The target was an N-acetyltransferase from Micrococcales, possibly a single domain of it: MSEVLVNGEVPIVRDDAENNRYVIEAGSDRLGLIDYRLRGENIALIHTEVDKSKSVPGLARLLVTEALADARARGLGVLPYCPYVLHTIDRNREDFLDLVPEGRRAEFKLD

We start from this 89-residue minibinder: QEEERKILIKILAKVAKKFGLNYSEEDIEKIVKEYSSDYPYYEYEDDGDDEYEWLIFLVSEFILRNEEDPAPKTRFYLEAKSNFNKLLQ

Backbone model:
């Protein structure tokens, strides 16, 4: 497991709940985000951005996997409308498929 | 490969037309050139097809960026990916 570093610092993912987004930051630099919408017992992950000029290998993966871990910790189902999040879940079903409500999996071709 | 990339660009334009969006192959090339910095890059993934996945993702995010409903973006992505995979079998 390689540690992800930006300018020698470990990036931190946090829930910026006031703006309905997860953000990934190193020091004062915002490196990326996932926009979301809360929908009852589910969180819809809508859009993922990473500033490529500041990105390093593994940064977008870290952002998504930490957001999914947070959703699990909160007992939320995940609706992966964002293609990058959907791709991550689809390639790692053993780890993440259980986050997607069974009745919604067909919509995302995860059934 | 350059040939597979060109095939993908054609598929993206065709799917965009099916979705009622007016994007030519040239428009899609411009999107890739001008907006690649704004979206996640899959290069670090070990699955061997990350560049093509990234291109589909980038175009899906951009051409449907003004839609309030996120579902069309997901459907576009899934259709383009399916068409590309079938063509390369």
């Amino acid at each position: 497991m390689s540690e992800v570093l930006v300018n020698g610092e470990v990036p931190i993912v946090r829930d910026d709940a006031e703006n309905n987004r997860y953000v990934i930051e190193a020091g004062s630099d915002r490196l990326g985000l996932i926009d979301y919408r809360l929908r009852g017992e589910n969180i819809a992950l809508i859009h993922t951005e990473v500033d490529k000029s500041k990105s390093v290998p593994g940064l977008a993966r870290l952002l998504v996997t930490e957001a999914l871990a947070d959703a699990r910790a909160r007992g939320l189902g995940v609706l992966p409308y964002c293609p990058y999040v959907l791709h991550t879940i689809d390639r790692n079903r053993e780890d993440f498929l259980d986050l997607v409500p069974e009745g919604r999996r067909a919509e995302f071709k995860l059934d | 490969q350059e040939e597979e990339r060109k095939i993908l660009i054609k598929i993206l334009a065709k799917v965009a037309k099916k979705f009622g969006l007016n994007y030519s192959e040239e428009d899609i090339e411009k999107i890739v050139k001008e907006y690649s910095s704004d979206y996640p890059y899959y290069e670090y993934e070990d699955d061997g097809d990350d560049e093509y996945e990234w291109l589909i993702f980038l175009v899906s995010e951009f051409i449907l960026r003004n839609e309030e409903d996120p579902a069309p973006k997901t459907r576009f992505y899934l259709e383009a990916k399916s068409n590309f995979n079938k063509l390369l079998q």

Its helix 4 lay across the target's I46, Y81, P83, L86 and F108, with binder K81 forming a salt bridge to target D90. Helix 3 met the target's H47, P83, Y84 and H87, while helix 2 and the following loop reached toward its K52 and Y84.

Every structure and outcome here was computed, not measured. Each mutant was compared with the template, meaning the best design up to that point.

## Mutant 1

We begin with S36W, S37Y, Y44V and T74W. Binder S36 grazed target K52, S37 paired backbones with it, and Y44 had no steady partner. T74 hydrogen-bonded to the target's Y81 backbone and leaned on F108. The binder ended up with far worse predicted binding. No reliable pose emerged, so crowding by the larger rings is only a guess.

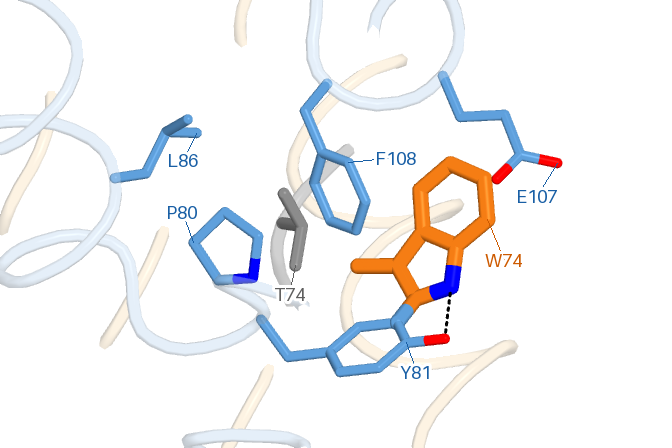
T74W near target Y81 and F108, with the old side chain gray, the new one orange and target residues blue. Only one of the repeated predictions is pictured each time, with dashes for its possible hydrogen bonds; the description keeps to bonds found in a majority of the models.

## Mutant 2

Y41L replaced a loop tyrosine that brushed target K52. The modelled interface bound no differently. The leucine found no lasting partner, although binder D47 gained a salt bridge to target R61. The ring had apparently contributed little.

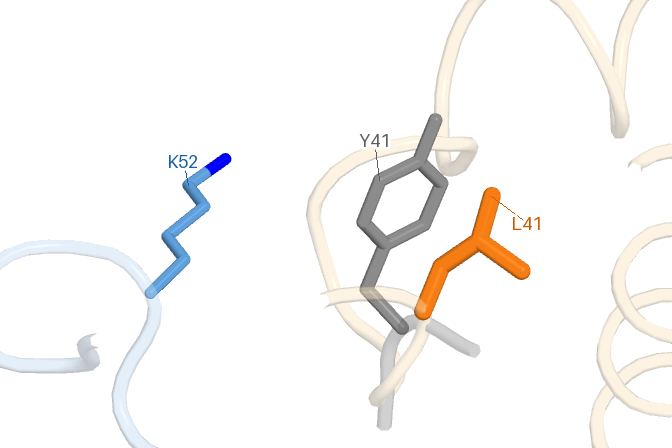
Y41L near target K52.

## Mutant 3

L78Q changed a helix 4 leucine nestled against the target's L86, F108 and K109. Against the template, the prediction came out far worse. Glutamine kept K109 and hydrogen-bonded to the F108 backbone, but lost the packing on L86 and F108. A polar amide probably could not replace that hydrophobic fit.

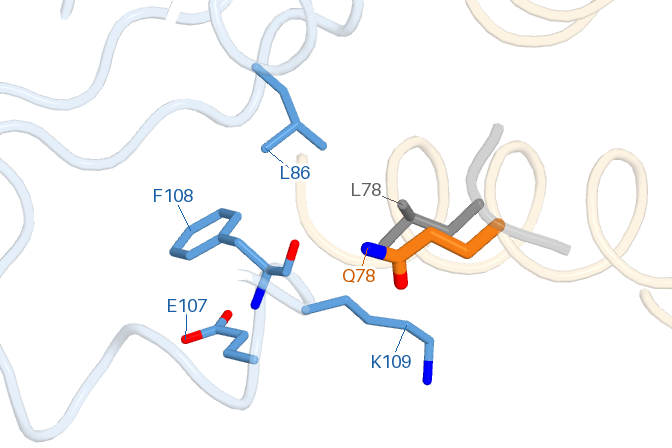
L78Q among target L86, F108 and K109.

## Mutant 4

Next came S37E, D38W, E45I and E61P. Binder S37 held target K52, D38 skimmed E49 and V50, E45 skimmed Y84, and E61 hydrogen-bonded to H47. This was predicted to be a far worse binder. The pose shifted, with W38 on target K52, P61 on P83, and the old hydrogen bonds gone. Proline may have disrupted helix 3, though it was not tested alone.

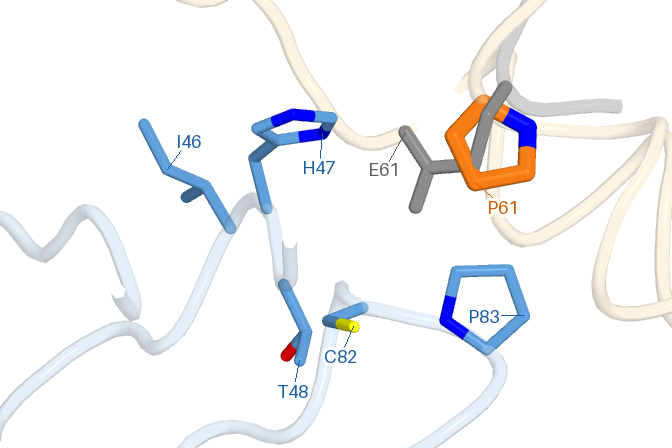
E61P near target H47 and P83.

## Mutant 5

This mutant combined Y35A, S37E, Y41L and F57I. Binder Y35 had no regular contact, S37 and Y41 met target K52, and F57, in helix 3, rested on P83 and Y84. Predicted binding improved, and all four edits entered the template.

I57 added target H87 to its contacts, and binder E61 settled onto P83. E37 and L41 touched the target only lightly, and A35 stayed clear. Better seating of helix 3 is plausible, but no single edit can take the credit.

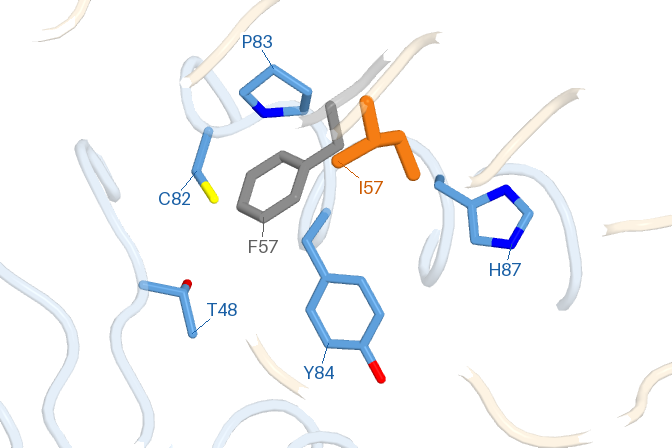
F57I beside target P83, Y84 and H87.

## Mutant 6

K73E reversed a charge in helix 4, where lysine hydrogen-bonded to the target's I46 backbone and lay against P83. The modelled interface bound worse. Glutamate kept P83 but lost the bond, and the pose moved. Lysine can donate a hydrogen bond to a backbone carbonyl and a carboxylate cannot, which likely explains the loss.

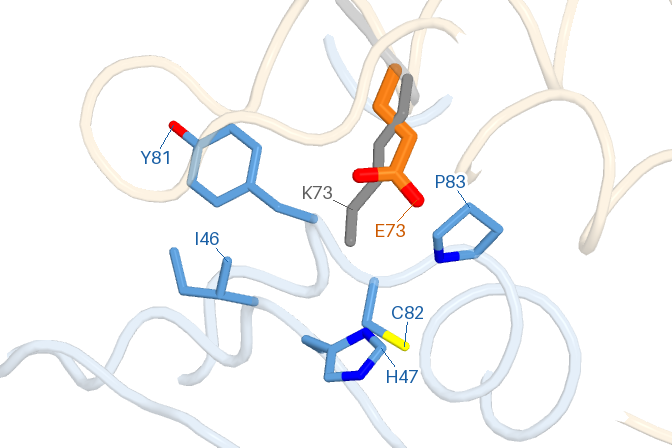
K73E near target I46 and P83.

## Mutant 7

L41F enlarged a loop residue that grazed target T48 and V50. The prediction was level with the template. Phenylalanine only brushed target V50 and K52, and fresh contacts from binder Y39 and Y42 brought no clear benefit.

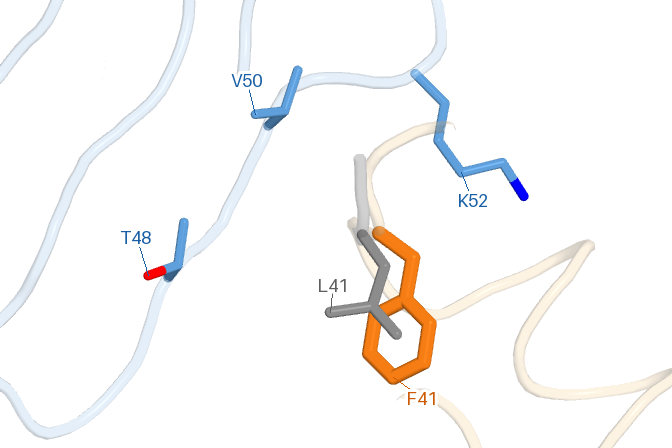
L41F near target T48, V50 and K52.

## Mutant 8

I57A trimmed the side chain resting on target P83, Y84 and H87. It was predicted to be as good a binder as the template. Alanine retained only P83, so the wider reach of isoleucine seemed dispensable, which cautions us against crediting it for mutant 5.

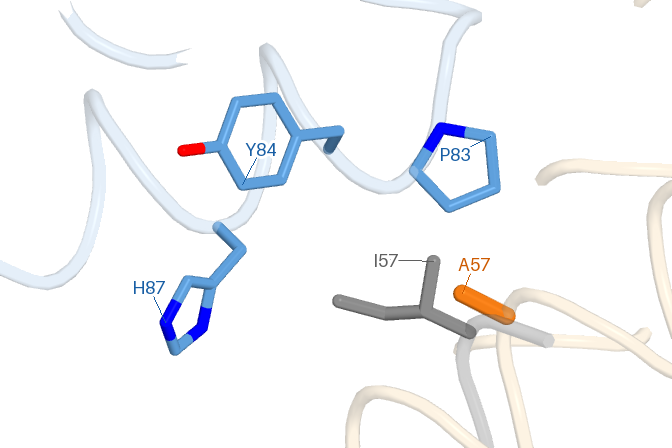
I57A beside target P83, Y84 and H87.

## Mutant 9

A35G altered a helix 2 residue with no steady target contact. The binder was expected to bind about as well as before. Glycine also stayed clear, and the loss of packing from binder Y42 and T74 carried no evident cost.

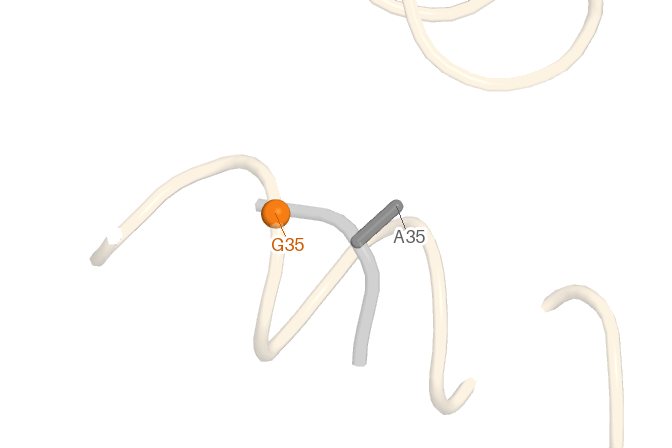
A35G, with no target residue close enough to draw.

## Mutant 10

E61V removed the glutamate that hydrogen-bonded to target H47 and touched P83. Computed binding was essentially unchanged. Valine kept only P83, suggesting that the bond to H47 was optional in this template.

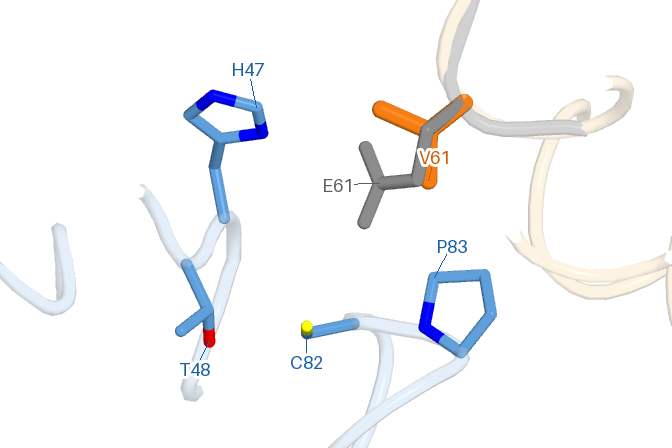
E61V near target H47 and P83.

## Mutant 11

Here we had D38S, E53D, E68K and Y77T. Binder D38 grazed target K52, E53 hydrogen-bonded to H87, E68 bonded to R37 through its backbone, and Y77 covered P83 and L86. The prediction fell far below the template.

S38 and K68 made no lasting contact, D53 traded its hydrogen bond for a salt bridge to target R91, and T77 no longer reached L86. Uncovering that leucine may have mattered, as in mutant 3, but the edits cannot be separated.

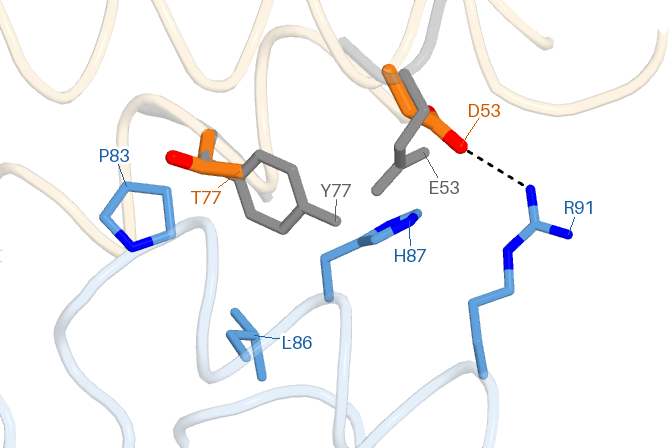
Y77T and E53D near target P83, L86, H87 and R91.

## Mutant 12

The edits were Y39E, Y44M, D47W and K73Y. Neither binder tyrosine had a steady partner, while D47 paired with target R61 and K73 held I46 and P83. This made a far worse binder in the prediction. The pose shifted, with E39 on target K52, W47 on R61 and T88, and M44 and Y73 unengaged. Losing both the salt bridge and the lysine's bond probably outweighed the new packing.

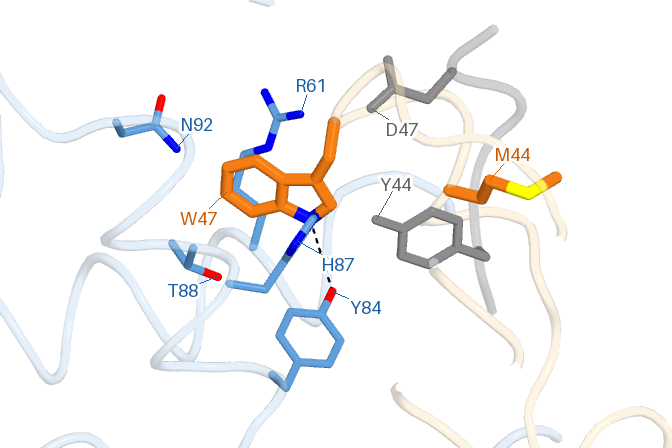
D47W and Y44M near target R61 and T88, with the old binder laid onto the new pose.

## Mutant 13

Now consider Y42N, E45W, I57F and A71M. Binder Y42 lay on target T48 and Y84, E45 skimmed P57, I57 met P83, Y84 and H87, and A71 touched Y81. Predicted binding ended up far worse.

W45 took hold of target Y84 and H87, while N42 lost its packing and both F57 and binder E53 left H87. M71 additionally reached target E107. The tryptophan may have displaced useful contacts, though this remains an inference.

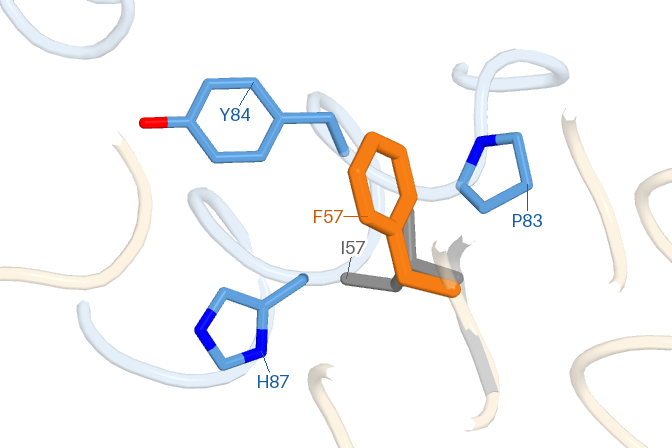
I57F beside target P83, Y84 and H87.

## Mutant 14

E68L changed a loop residue whose backbone hydrogen-bonded to target R37. The modelled interface bound much as before. Leucine kept that bond, as one might expect of a main-chain contact.

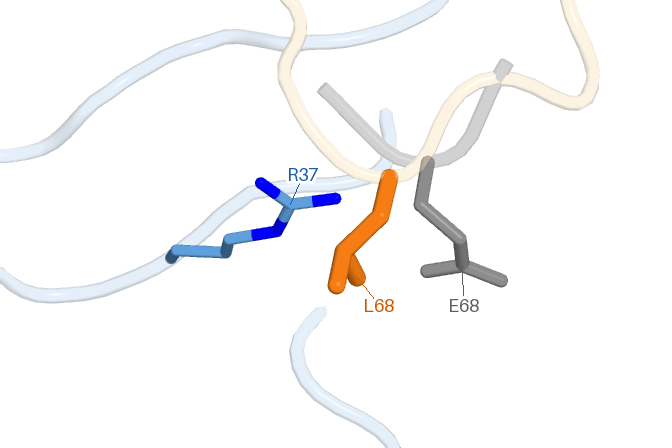
E68L near target R37.

## Mutant 15

D47E lengthened the loop aspartate that formed a salt bridge with target R61. The prediction came out ahead of the template, and the edit was carried forward.

Glutamate kept the bridge, packed against the target's R61 and Y84, hydrogen-bonded to Y84, and made a backbone hydrogen bond with R91. The extra methylene probably let the same charge reach further and seat the loop. The new template also had binder L41 resting on target T48, E49, V50 and Y84.

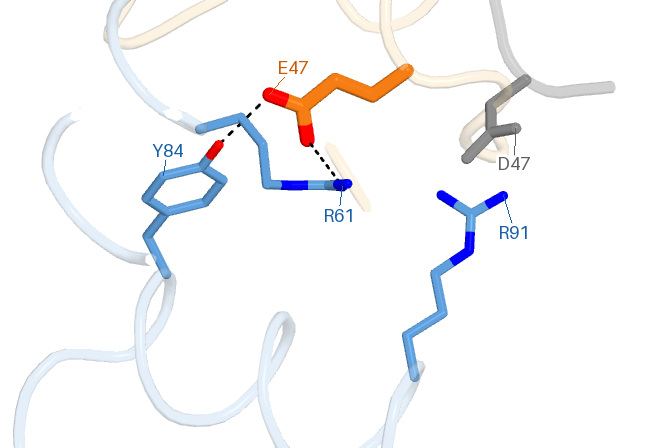
D47E among target R61, Y84 and R91, with the old binder laid onto the new pose.

## Mutant 16

D50Y put a ring on a loop position with no regular target contact. It was predicted to be a worse binder than the template. Tyrosine merely grazed target H87, while binder E37 lost its bond to K52 and L41 left T48 and E49. The edit seems to have unsettled the loop from a distance.

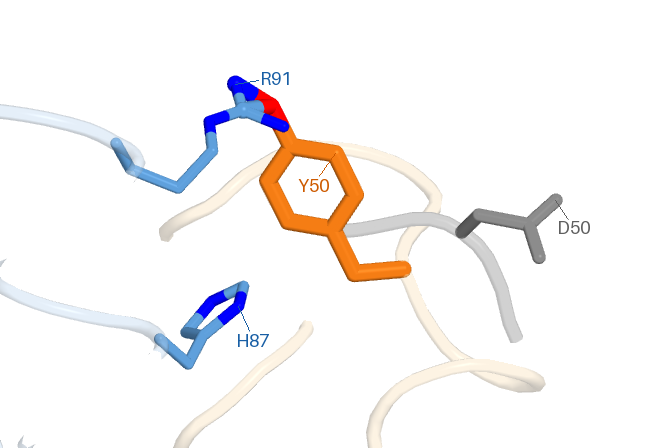
D50Y near target H87 and R91.

## Mutant 17

This one carried Y42F, E61W, K73W and K81E. Binder Y42 touched target Y84, E61 bonded to H47 and T48, K73 held I46 and P83, and K81 paired with D90. Expected binding dropped sharply.

F42 kept target Y84, W61 kept H47, and W73 lay on H47, C82 and P83, but the links to I46, T48 and D90 vanished. Extra packing apparently could not make up for them, and E81 may have been repelled by target D90.

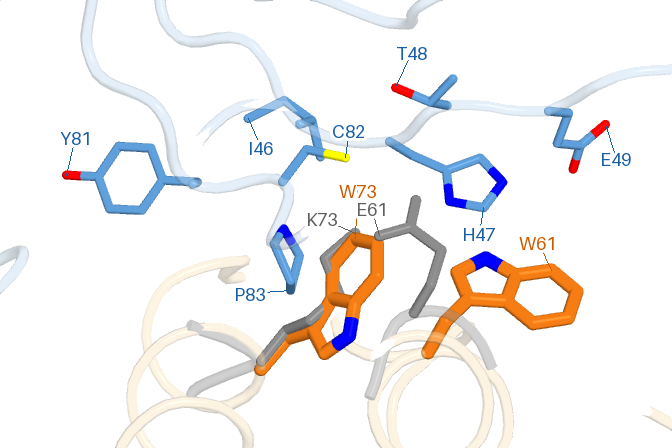
K73W and E61W near target I46, H47 and P83.

## Mutant 18

Then came D38I, L41Y, Y42F and D49P. Binder D38 grazed target K52, L41 covered T48, E49, V50 and Y84, Y42 touched Y84, and D49 bonded to H87 and R91. The computed interface bound worse.

I38 found target E49, but Y41 and F42 lost their packing. P49 lay on target Y84 and H87 without polar bonds, and binder E47 lost its hydrogen bond to Y84. Together, the edits probably loosened the loop.

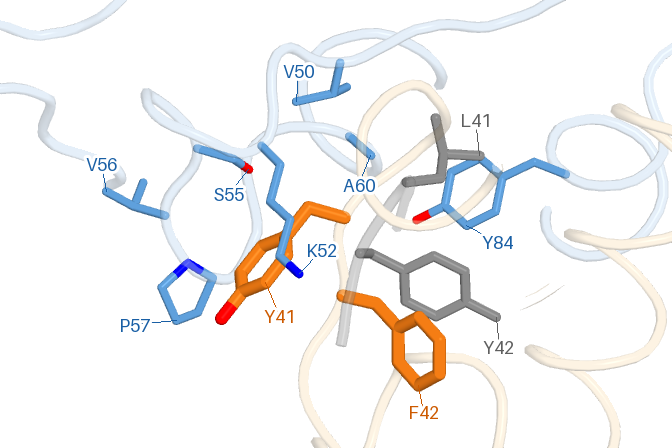
L41Y and Y42F near target V50, K52 and Y84.

## Mutant 19

Here the edits were P40D, L41R, E53R and E61D. Binder P40 rested on target K52, L41 covered T48, E49, V50 and Y84, E53 bonded to H87, and E61 bonded to H47 and T48. The prediction was worse than for the template.

D40 lost contact, R41 turned toward target K52 and S55, and D61 kept H47 but not T48. R53 lost its hydrogen bond and sat near target R91, so charge repulsion may have contributed.

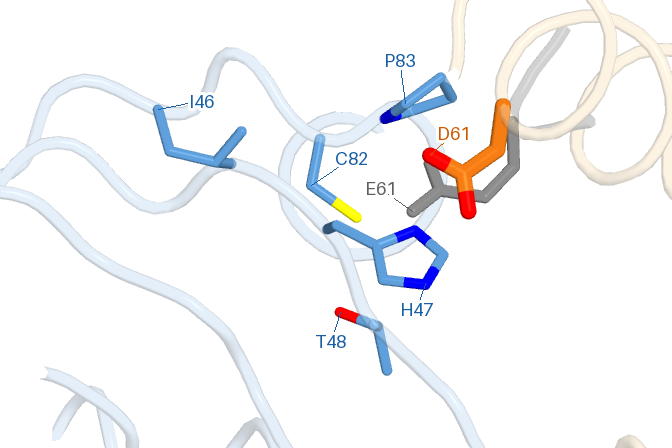
E61D near target H47, T48 and P83.

## What this target wants

The best design was mutant 15, carrying Y35A, S37E, Y41L, D47E and F57I: QEEERKILIKILAKVAKKFGLNYSEEDIEKIVKEASEDYPLYEYEDEGDDEYEWLIILVSEFILRNEEDPAPKTRFYLEAKSNFNKLLQ

Its modelled interface was confident, and its predicted binding was far better than at the start.

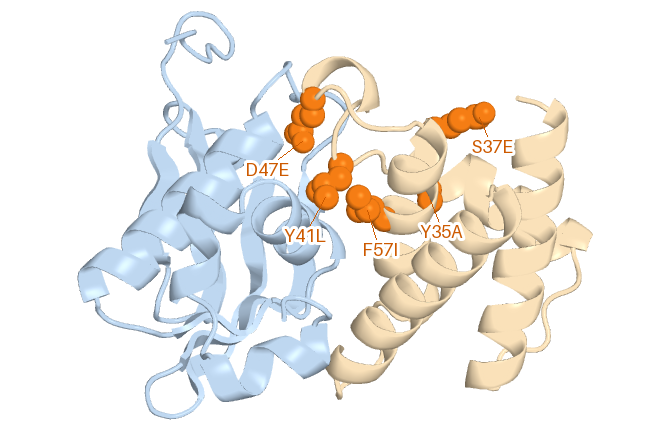
The final complex, with the target pale blue, the binder pale orange and side chains that differ from the start as orange spheres.

The predictions favored three features most clearly: hydrophobic leucine at binder position 78 against target L86 and F108, lysine at 73 bonding to the I46 backbone, and glutamate at 47 reaching R61 and Y84.

Less certainly, since these changed only in combinations, they favored keeping binder T74 against target Y81, Y77 over P83 and L86, K81 opposite D90, and acids at 49 and 53 near H87. Binder L41 packed well once the loop was seated, while positions 35, 57, 61 and 68 tolerated the single edits tried before then.

The predictions argued against a polar amide at 78, an acid at 73, tyrosine at 50, and introducing several bulky side chains at once, even when they made new contacts.